# A nanobody on a bacterial STAS domain, change by change

The target is a STAS domain from Marinomonas, annotated as a sulfate transporter/antisigma-factor antagonist; the sequence may be one domain of a longer protein. The binder is a nanobody of 122 residues, numbered straight along the chain rather than by an antibody scheme.

Target: MINCVKRDGVATIEIQGAFDFSCHKGFTEAIEKLKAEEVVRVDLSQTTYLDSSALGMLILLRDHVKVVNGSVVLFSPDETVNNALKMANFDRLFKIER

Starting design: QVQLQESGGGSVQPGGSLTLSCAASGYTDGIIMTGWFRQAPGKENEGVAAILTARGSTTYADSVKGRFTISRDNAKDTVYLRMNSLKPEDTAIYYCASHVFDYEVGRLLKYWGQGTQVTVSS

Predicted structure:
């Protein structure tokens, strides 16, 4: 389940449950609602799993946000999700906050 | 897979206009977003404009707003960047990139073109 909340120049994309291919329409719709936010936060605190299609969606988001010179922060992944991100070298591509 | 070919670059005087094209071939039905990025000598790669395929939503860097227009011709699988009122600071190699869902394997892949040079000098 994808939810997007906007506040004070920050957009938060909340991902509940599995972050996989089934999320692509909801994730793309969230990207379309962005309006040059300085920071886009991806809230992974309720994310139980992510796969290679989720990694691709994060790259899509980063490229989109890069057009407006914004940044993407991955927020609050649990140990399992954080390890998957690190194995893909995403800690080199994104700021990951706890 | 998808191949991207940029064209339309060249040299113009300040105030001039150019239109860049990004022609996609291969599996183009899965394209979700196409963006233009540029790199000037000694500078980092920066975003210029992007268009999302589903609704045609566009986004522009502040430095090009009002001067550049991104558009897509669905029939030709081609994305255009019309550049008006060009300035010397627009001088760069311009690259297009497309994000493509491969629905058979459920993966999102990114493809780049090889780049086209835009030079704006008096």
């Amino acid at each position: 389940m994808i939810n997007c909340v906007k506040r004070d120049g920050v957009a938060t994309i909340e991902i509940q449950g599995a972050f996989d291919f089934s999320c692509h329409k909801g994730f793309t719709e969230a990207i379309e609602k962005l309006k040059a936010e300085e920071v886009v936060r991806v809230d992974l605190s309720q994310t139980t799993y992510l796969d290679s299609s989720a990694l691709g969606m994060l790259i899509l988001l980063r490229d989109h946000v890069k057009v407006v010179n914004g940044s993407v922060v991955l927020f609050s992944p649990d140990e399992t999700v954080n390890n998957a991100l690190k194995m893909a070298n995403f800690d080199r591509l994104f700021k990951i906050e706890r | 897979q998808v191949q991207l070919q940029e064209s339309g670059g060249g040299s113009v005087q300040p105030g001039g206009s150019l239109t860049l094209s990004c022609a996609a071939s291969g599996y183009t039905d899965g394209i979700i977003m196409t963006g233009w990025f540029r790199q000037a000598p000694g500078k980092e790669n920066e975003g210029v404009a992007a268009i999302l395929t589903a609704r045609g939503s566009t986004t522009y860097a502040d430095s090009v707003k009002g001067r550049f227009t991104i558009s897509r011709d669905n029939a030709k699988d081609t994305v255009y960047l019309r550049m008006n009122s060009l300035k010397p600071e627009d001088t760069a190699i311009y690259y297009c990139a497309s994000h493509v869902f491969d629905y058979e394997v459920g993966r999102l892949l990114k493809y780049w073109g090889q780049g086209t040079q835009v030079t704006v000098s008096s």

Every structure and every binding outcome here is a model's prediction, not an experimental result.

In the starting pose, all three binding loops (CDRs) and part of the framework meet a mostly helical face of the target. In CDR1, the binder's M33 lies against the target's L60, D63 and H64. In CDR2, L52 and R55 sit by the target's E32, with a salt bridge from R55, while T59 hydrogen-bonds to H64 and touches V67. CDR3 contributes the most: H99 contacts I59, L60 and D63 and hydrogen-bonds to D63, F101 covers F21 and H24, Y103 meets F21, L108 rests on G56 and M57, and K110 pairs with D63, though the target's like-charged R62 is close by. From the framework, F37 touches D63 and K66, and N45 hydrogen-bonds to K66.

Each step below starts from the best design so far.

## Step 1: H to W at position 99, L to I at position 108

Both changes are in CDR3. H99 contacts the target's I59, L60 and D63, with a hydrogen bond to D63; L108 sits on G56 and M57. Predicted binding is much weaker, so the starting design stays. In the model, W99 keeps the D63 hydrogen bond but loses I59, while I108 holds its old contacts. Framework F37 also lets go of D63 and K66. The bulk of tryptophan may be what disturbs this region, though the pair was tested together.

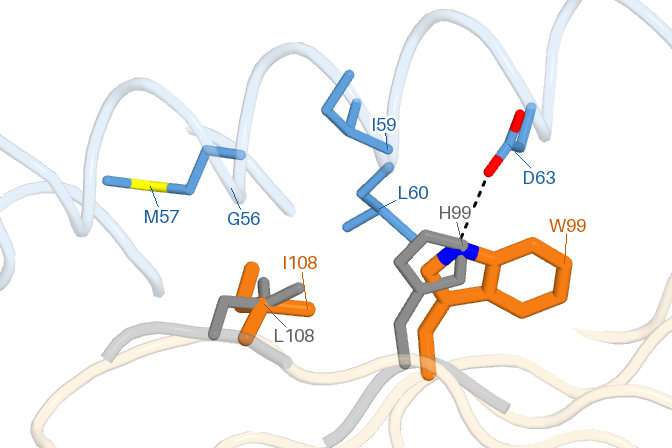
H to W at position 99 and L to I at position 108, near target residues G56, M57, I59, L60 and D63; the old side chains are gray, the new ones orange and the target's residues blue. The close-ups each come from a single predicted structure, whose polar contacts are dashed; the text counts only contacts that most of the models share.

## Step 2: T to D at position 59, Y to A at position 103

T59 in CDR2 hydrogen-bonds to the target's H64 and touches V67; Y103 in CDR3 lies on F21. The variant ranks far worse and is dropped. The model can no longer place it reliably, so there are no new contacts to read. Plausibly, a charged aspartate is a poor neighbor for greasy V67, and alanine is too small to replace tyrosine's ring on F21.

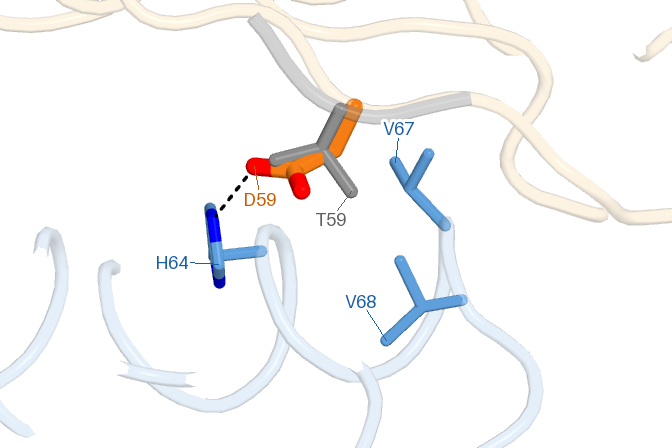
T to D at position 59, with target residues H64, V67 and V68.

## Step 3: R to H at position 55, Y to R at position 103

R55 in CDR2 makes a salt bridge with the target's E32, and Y103 lies on F21. Together these changes are expected to hurt binding badly, and the starting design is kept. H55 still hydrogen-bonds to E32 but the salt bridge is gone, and R103 finds no lasting partner. Less charge pairing at one site and a lost aromatic contact at the other could both contribute.

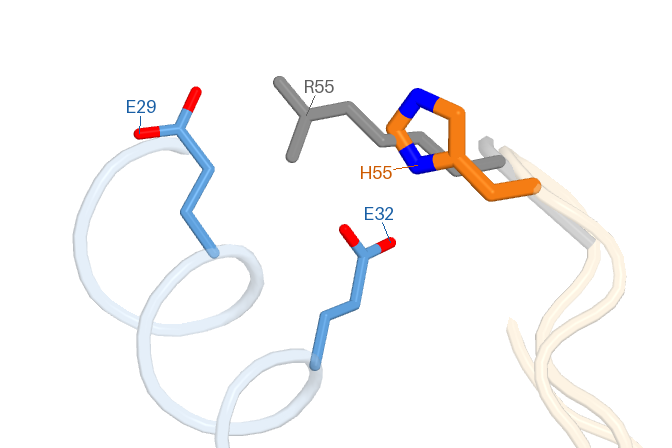
R to H at position 55, beside target residues E29 and E32.

## Step 4: G to K at position 106, R to S at position 107

These CDR3 neighbors do little at first: G106 only grazes the target's F21 and S53, and R107 only grazes S52 and S53. With both changed, the design is more likely to bind, by the model, and it becomes the best design so far. K106 now lies along F21, and S107 hydrogen-bonds to S52. A small polar side chain seems to suit the target's serines, but the two changes are not separated.

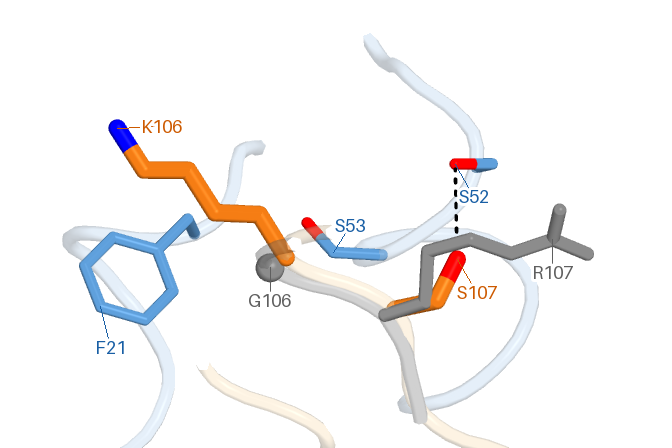
G to K at position 106 and R to S at position 107, with target residues F21, S52 and S53.

## Step 5: L to A at position 52, L to P at position 108

L52 in CDR2 rests on the target's E32, and L108 in CDR3 fills space against G56 and M57. Predicted binding drops sharply, and the step 4 design remains the best. The model gives no trustworthy placement for this variant. Both changes remove nonpolar bulk, and proline also restricts the loop's backbone; either could be responsible.

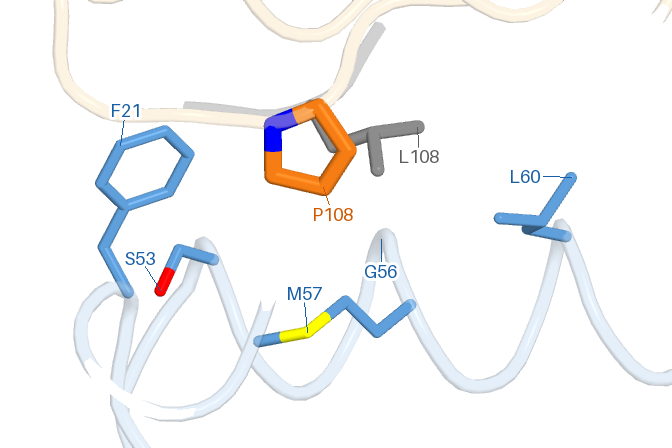
L to P at position 108, near target residues F21, S53, G56, M57 and L60.

## Step 6: S to K at position 57, S to E at position 107

S57 in CDR2 scarcely meets the target's E32, while S107, introduced in step 4, hydrogen-bonds to S52. This pair ranks better and is carried forward. K57 hydrogen-bonds to the backbone of E32 and L34 and lies against E32; E107 keeps S52 and adds the backbone of S53. Elsewhere, L52 gains H64 and Y103 gains H24, but R55 loses its salt bridge and T59 its hydrogen bond. A positive lysine near an acidic glutamate is a sensible match, though the gain belongs to the pair.

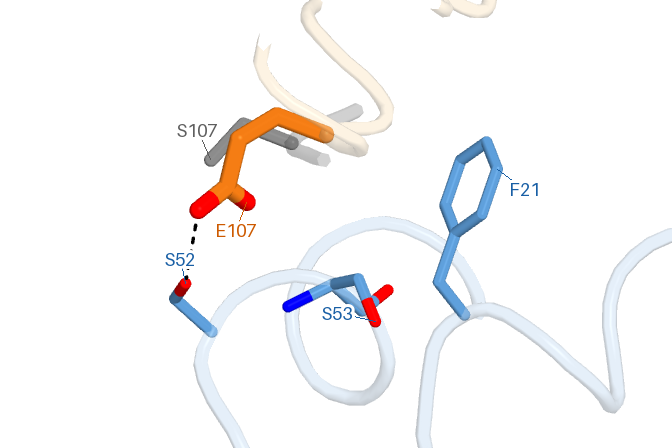
S to E at position 107, with target residues F21, S52 and S53.

## Step 7: H to M at position 99, E to G at position 107

H99 still holds the target's I59, L60 and D63, and E107 hydrogen-bonds to S52 and the backbone of S53. The model expects much weaker binding, and the step 6 design stands. No dependable pose comes back. Methionine can fill nonpolar space but cannot offer D63 a comparable hydrogen bond, and glycine has no side chain to reach the serines.

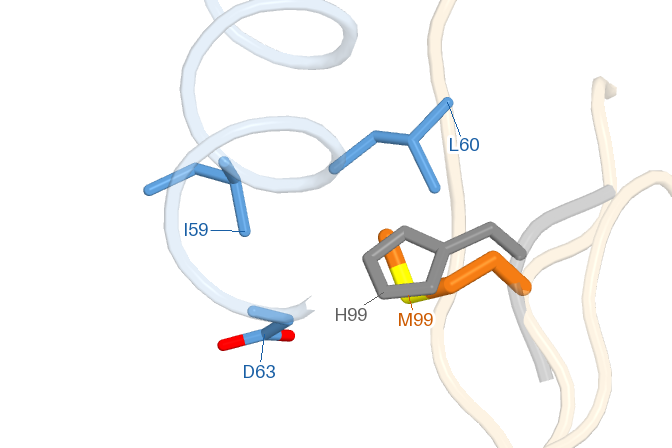
H to M at position 99, near target residues I59, L60 and D63.

## Step 8: K to S at position 57, K to D at position 106

K57 hydrogen-bonds to the backbone of the target's E32 and L34, and K106 lies along F21. Swapping both makes the design rank worse, so neither change is kept. S57 retains a hydrogen bond to E32 but not the link to L34; D106 still touches F21, while Y103 loses H24. The shorter, uncharged serine probably gives up some of lysine's reach and attraction to E32.

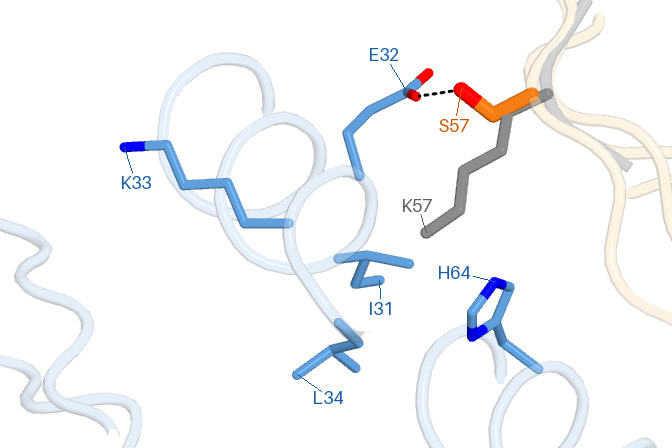
K to S at position 57, with target residues I31, E32, K33, L34 and H64.

## Step 9: L to F at position 52, L to F at position 108

L52 touches the target's I31, E32 and H64; L108 touches G56, M57 and L60. Predicted binding is essentially unchanged, and the step 6 design is retained. F52 keeps all its contacts, while F108 trades L60 for H24. R55 regains its salt bridge with E32 and T59 its hydrogen bond to H64, but I32, M33 and Y103 each lose a contact. Phenylalanine is also nonpolar, which may explain why the pair is tolerated.

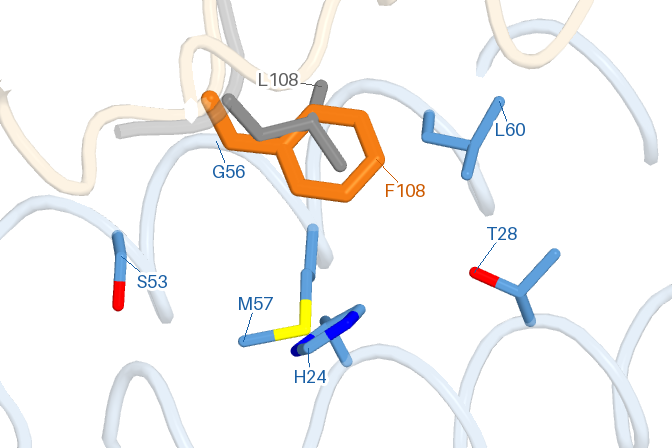
L to F at position 108, near target residues H24, T28, S53, G56, M57 and L60.

## Step 10: I to M at position 32, R to L at position 55

I32 in CDR1 rests on the target's L60, and R55 at this stage only brushes E32. The pair is less likely to bind, by the model, and is set aside. M32 moves from L60 to H24. L55 contacts E32 and hydrogen-bonds to it through its own backbone, and T59 regains H64, but E107 loses part of its hold on the serines. Leucine offers no charge to answer E32, one possible reason for the loss.

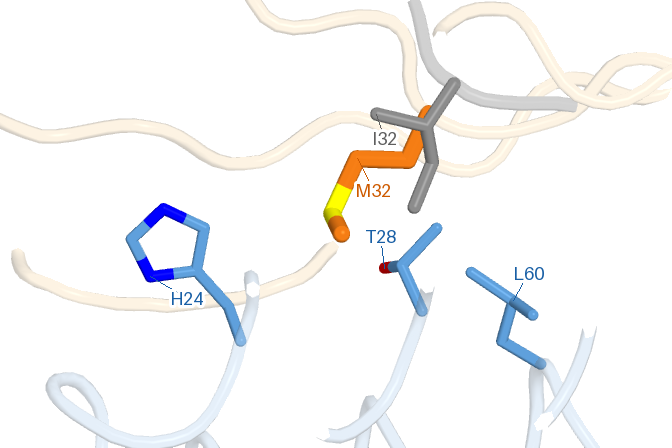
I to M at position 32, with target residues H24, T28 and L60.

## Step 11: M to P at position 33, K to D at position 106

M33 contacts the target's L60, D63 and H64, and K106 lies along F21. This combination ranks far worse, leaving the step 6 design in place. The predicted pose is too uncertain to interpret. Replacing a long, flexible nonpolar side chain with rigid proline is a likely source of trouble, but K106 changed too.

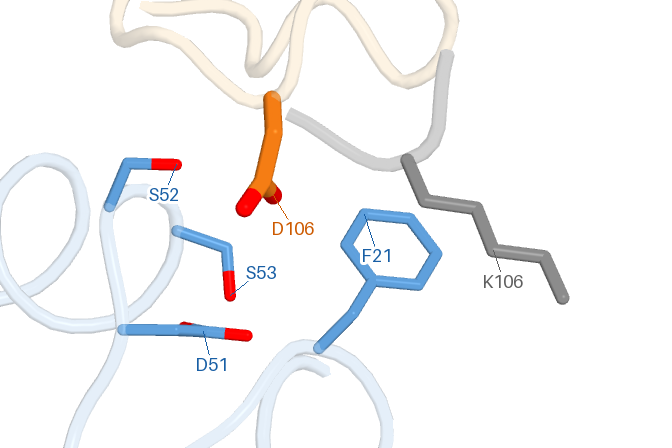
K to D at position 106, with the variant laid onto the earlier design's pose and target residues F21, D51, S52 and S53 drawn.

## Step 12: F to Q at position 101, Y to P at position 103

Both aromatic side chains touch the target's F21 and H24. Replacing them leaves predicted binding about level, and the step 6 design is still the reference. Q101 stays on F21 and hydrogen-bonds to H24; P103 keeps F21 only. E107 loses some contact with the serines. Glutamine's polar group may compensate for the lost ring by engaging H24.

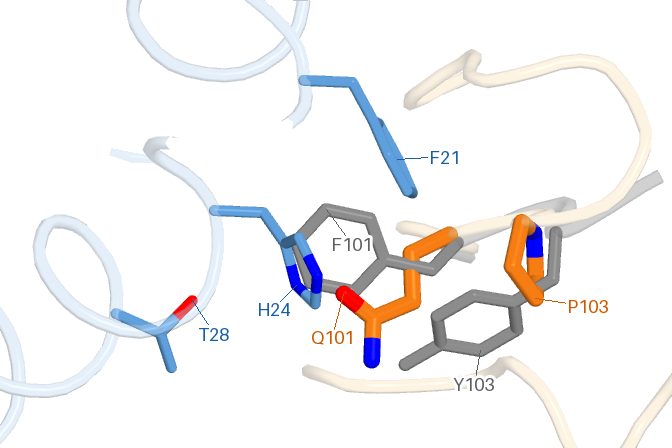
F to Q at position 101 and Y to P at position 103, near target residues F21, H24 and T28.

## Step 13: H to I at position 99, E to V at position 107

H99 has its contacts with the target's I59, L60 and D63, and E107 its hydrogen bonds at S52 and S53. Changing both is expected to hurt severely, so the best design so far is untouched. Again the model settles on no believable pose. Isoleucine and valine are nonpolar and cannot replace the side-chain hydrogen bonds at either site.

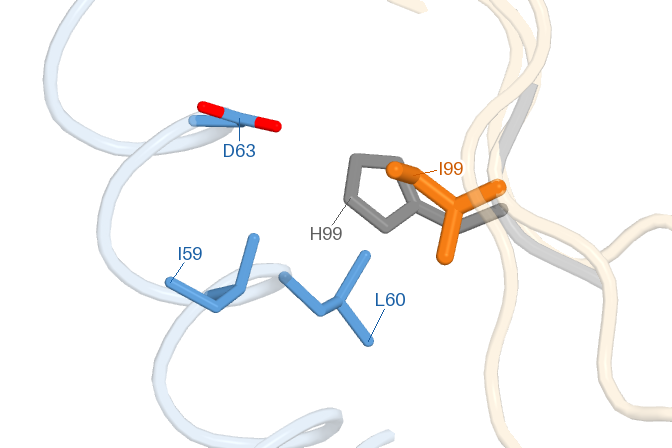
H to I at position 99, with target residues I59, L60 and D63.

## Step 14: K to D at position 57, Y to K at position 103

K57 hydrogen-bonds to the backbone of the target's E32 and L34, and Y103 covers F21 and H24. Predicted binding becomes far weaker, and both residues are kept as they were. D57 hardly meets E32, K103 has no stable contact, and F37 loses K66. Aspartate beside glutamate puts two negative charges together, a probable contributor.

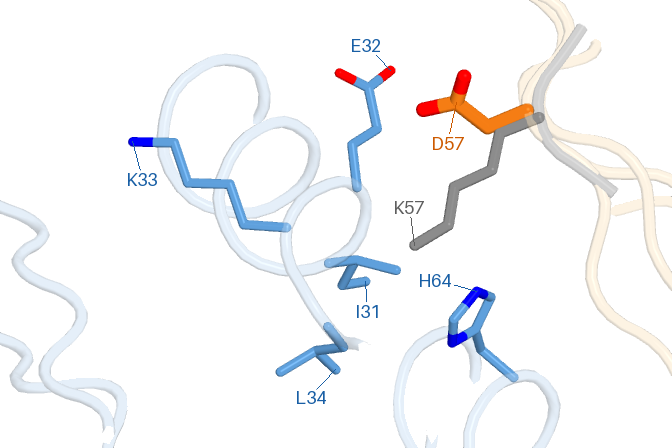
K to D at position 57, near target residues I31, E32, K33, L34 and H64.

## Step 15: T to L at position 59, H to T at position 99

T59 touches the target's V67, while H99 contacts I59, L60 and D63. The variant ranks far below the best design so far, which does not change. No reliable pose emerges. Threonine at 99 can still hydrogen-bond, but it is smaller than histidine and has no ring, so it may fill the site poorly.

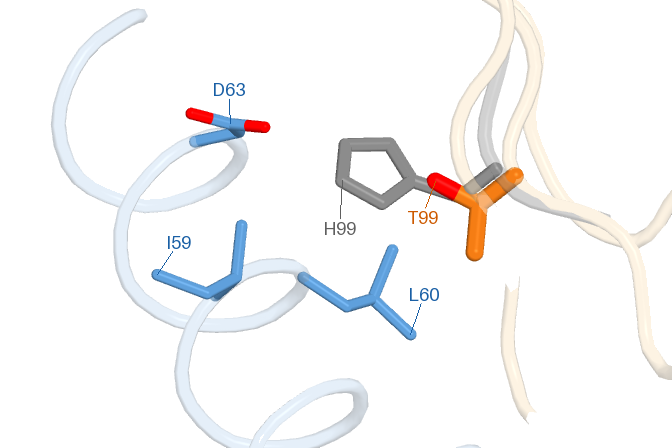
H to T at position 99, with target residues I59, L60 and D63.

## Step 16: R to K at position 55, H to P at position 99

R55 barely reaches the target's E32; H99 makes its usual contacts with I59, L60 and D63. By the model, this pair is much less likely to bind, and it is discarded. Its placement is not dependable. Lysine preserves the positive charge at 55, so the loss of histidine's hydrogen bond to D63 is the easier suspect, though not a proven one.

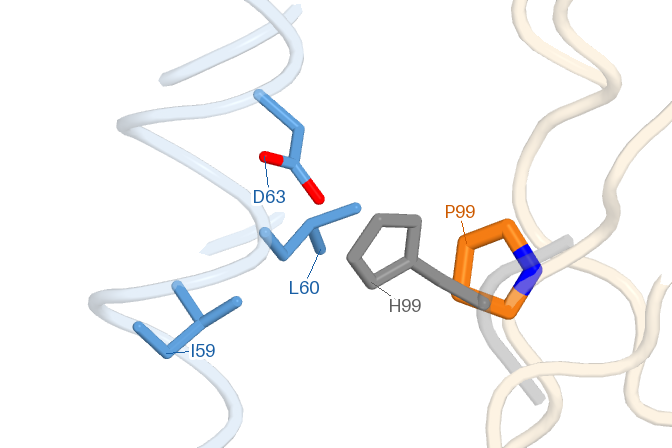
H to P at position 99, near target residues I59, L60 and D63.

## Step 17: I to M at position 32, L to V at position 108

I32 rests on the target's L60, and L108 on G56, M57 and L60. Predicted binding is stronger, and this becomes the best design so far. M32 now spans H24 and L60, while V108 keeps G56 and M57 and adds F21. R55 recovers its salt bridge with E32 and T59 its hydrogen bond to H64, although E107 loses some contact with S52. Both new side chains stay nonpolar, as these surroundings seem to favor; which one matters more is unresolved.

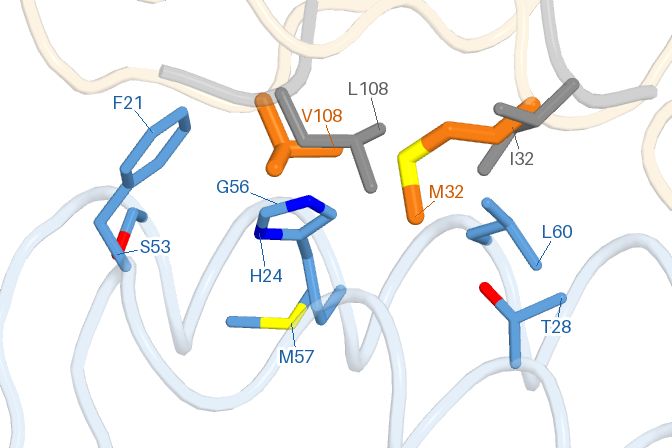
L to V at position 108 and I to M at position 32, with target residues F21, H24, T28, S53, G56, M57 and L60.

## Step 18: L to F at position 52, E to S at position 107

L52 touches the target's I31, E32 and H64, and E107 hydrogen-bonds to S52. The pair ranks worse, and the step 17 design is kept. F52 spreads further, onto T28 and L60, and R55 shifts to a salt bridge with E29. However, S107 only skims the serines, M33 loses D63 and T59 loses V67. The weaker hold of the shorter, uncharged serine may outweigh phenylalanine's extra contacts.

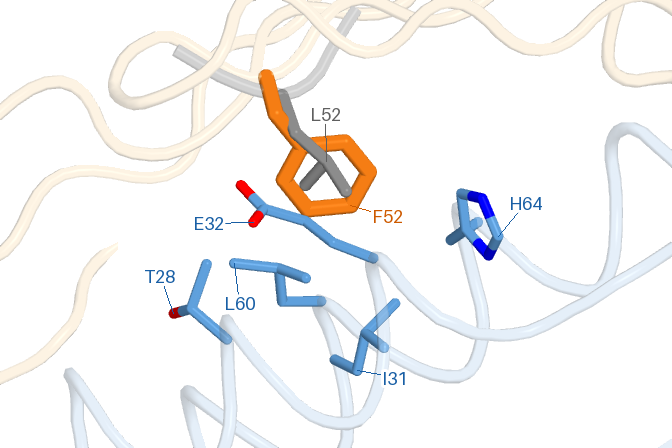
L to F at position 52, near target residues T28, I31, E32, L60 and H64.

## Step 19: D to Q at position 102, Y to V at position 103

D102 just grazes the target's F21, and Y103 lies against it. Predicted binding is nearly the same, so the step 17 design is not replaced. Q102 grazes F21 as before, and V103 still covers it. A nonpolar side chain apparently serves at 103 even without an aromatic ring.

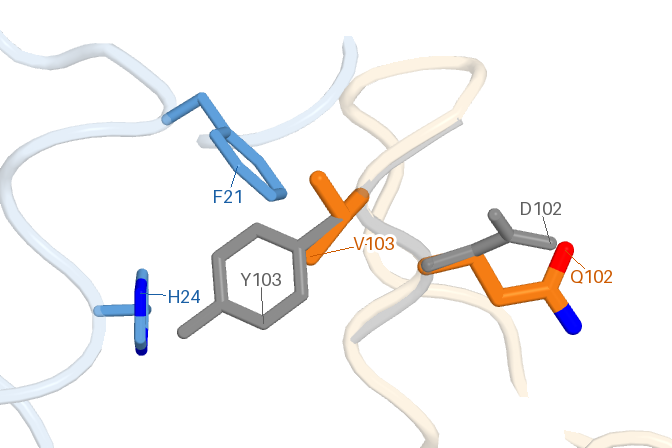
Y to V at position 103 and D to Q at position 102, with target residues F21 and H24.

## The best design overall

The step 17 design finishes as the best, with predicted binding far stronger than the starting design's and a confidently modelled interface. It carries M32, K57, K106, E107 and V108.

Final design: QVQLQESGGGSVQPGGSLTLSCAASGYTDGIMMTGWFRQAPGKENEGVAAILTARGKTTYADSVKGRFTISRDNAKDTVYLRMNSLKPEDTAIYYCASHVFDYEVKEVLKYWGQGTQVTVSS

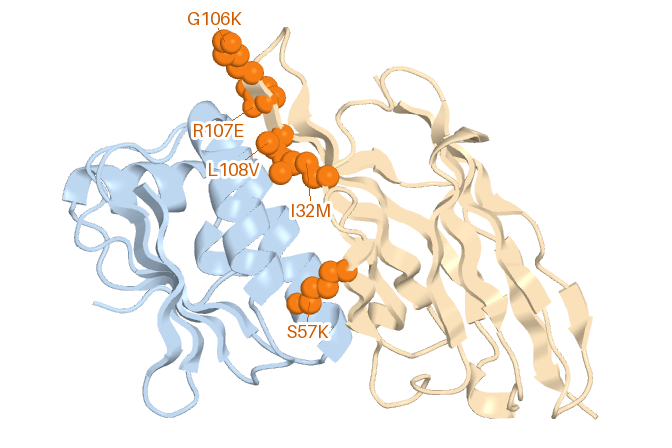
The whole final complex, with the target in pale blue, the binder in pale orange and the side chains that differ from the start as orange spheres.

## What this target wants from a binder

The predictions favor histidine at position 99, facing the target's I59, L60 and D63. Tryptophan, methionine, isoleucine, threonine and proline all coincide with large losses there. Each came with a second change, so the case is strong but not airtight.

Near E32, they favor a positive, long side chain at 57: lysine arrives with a gain, while serine and aspartate accompany losses. Arginine at 55 can add a salt bridge, yet step 6 improves without it, so it looks helpful rather than essential. Position 59 appears best left as threonine, since aspartate and leucine both appear in failed pairs.

The surface around G56 and M57 calls for a nonpolar side chain at 108. Valine is in the best design, phenylalanine is tolerated, and proline appears in a failed pair. Methionine suits 32 alongside V108, but not alongside L55. M33 is worth keeping, with only proline tried in its place.

By F21, position 103 accepts tyrosine, valine or proline, whereas lysine, arginine and alanine appear only in poor pairs. Next to S52 and S53, glutamate at 107 is favored for its hydrogen bonds; its replacements all accompany losses. Above all, the model advises against negative charge beside E32 and against disturbing the histidine that faces D63.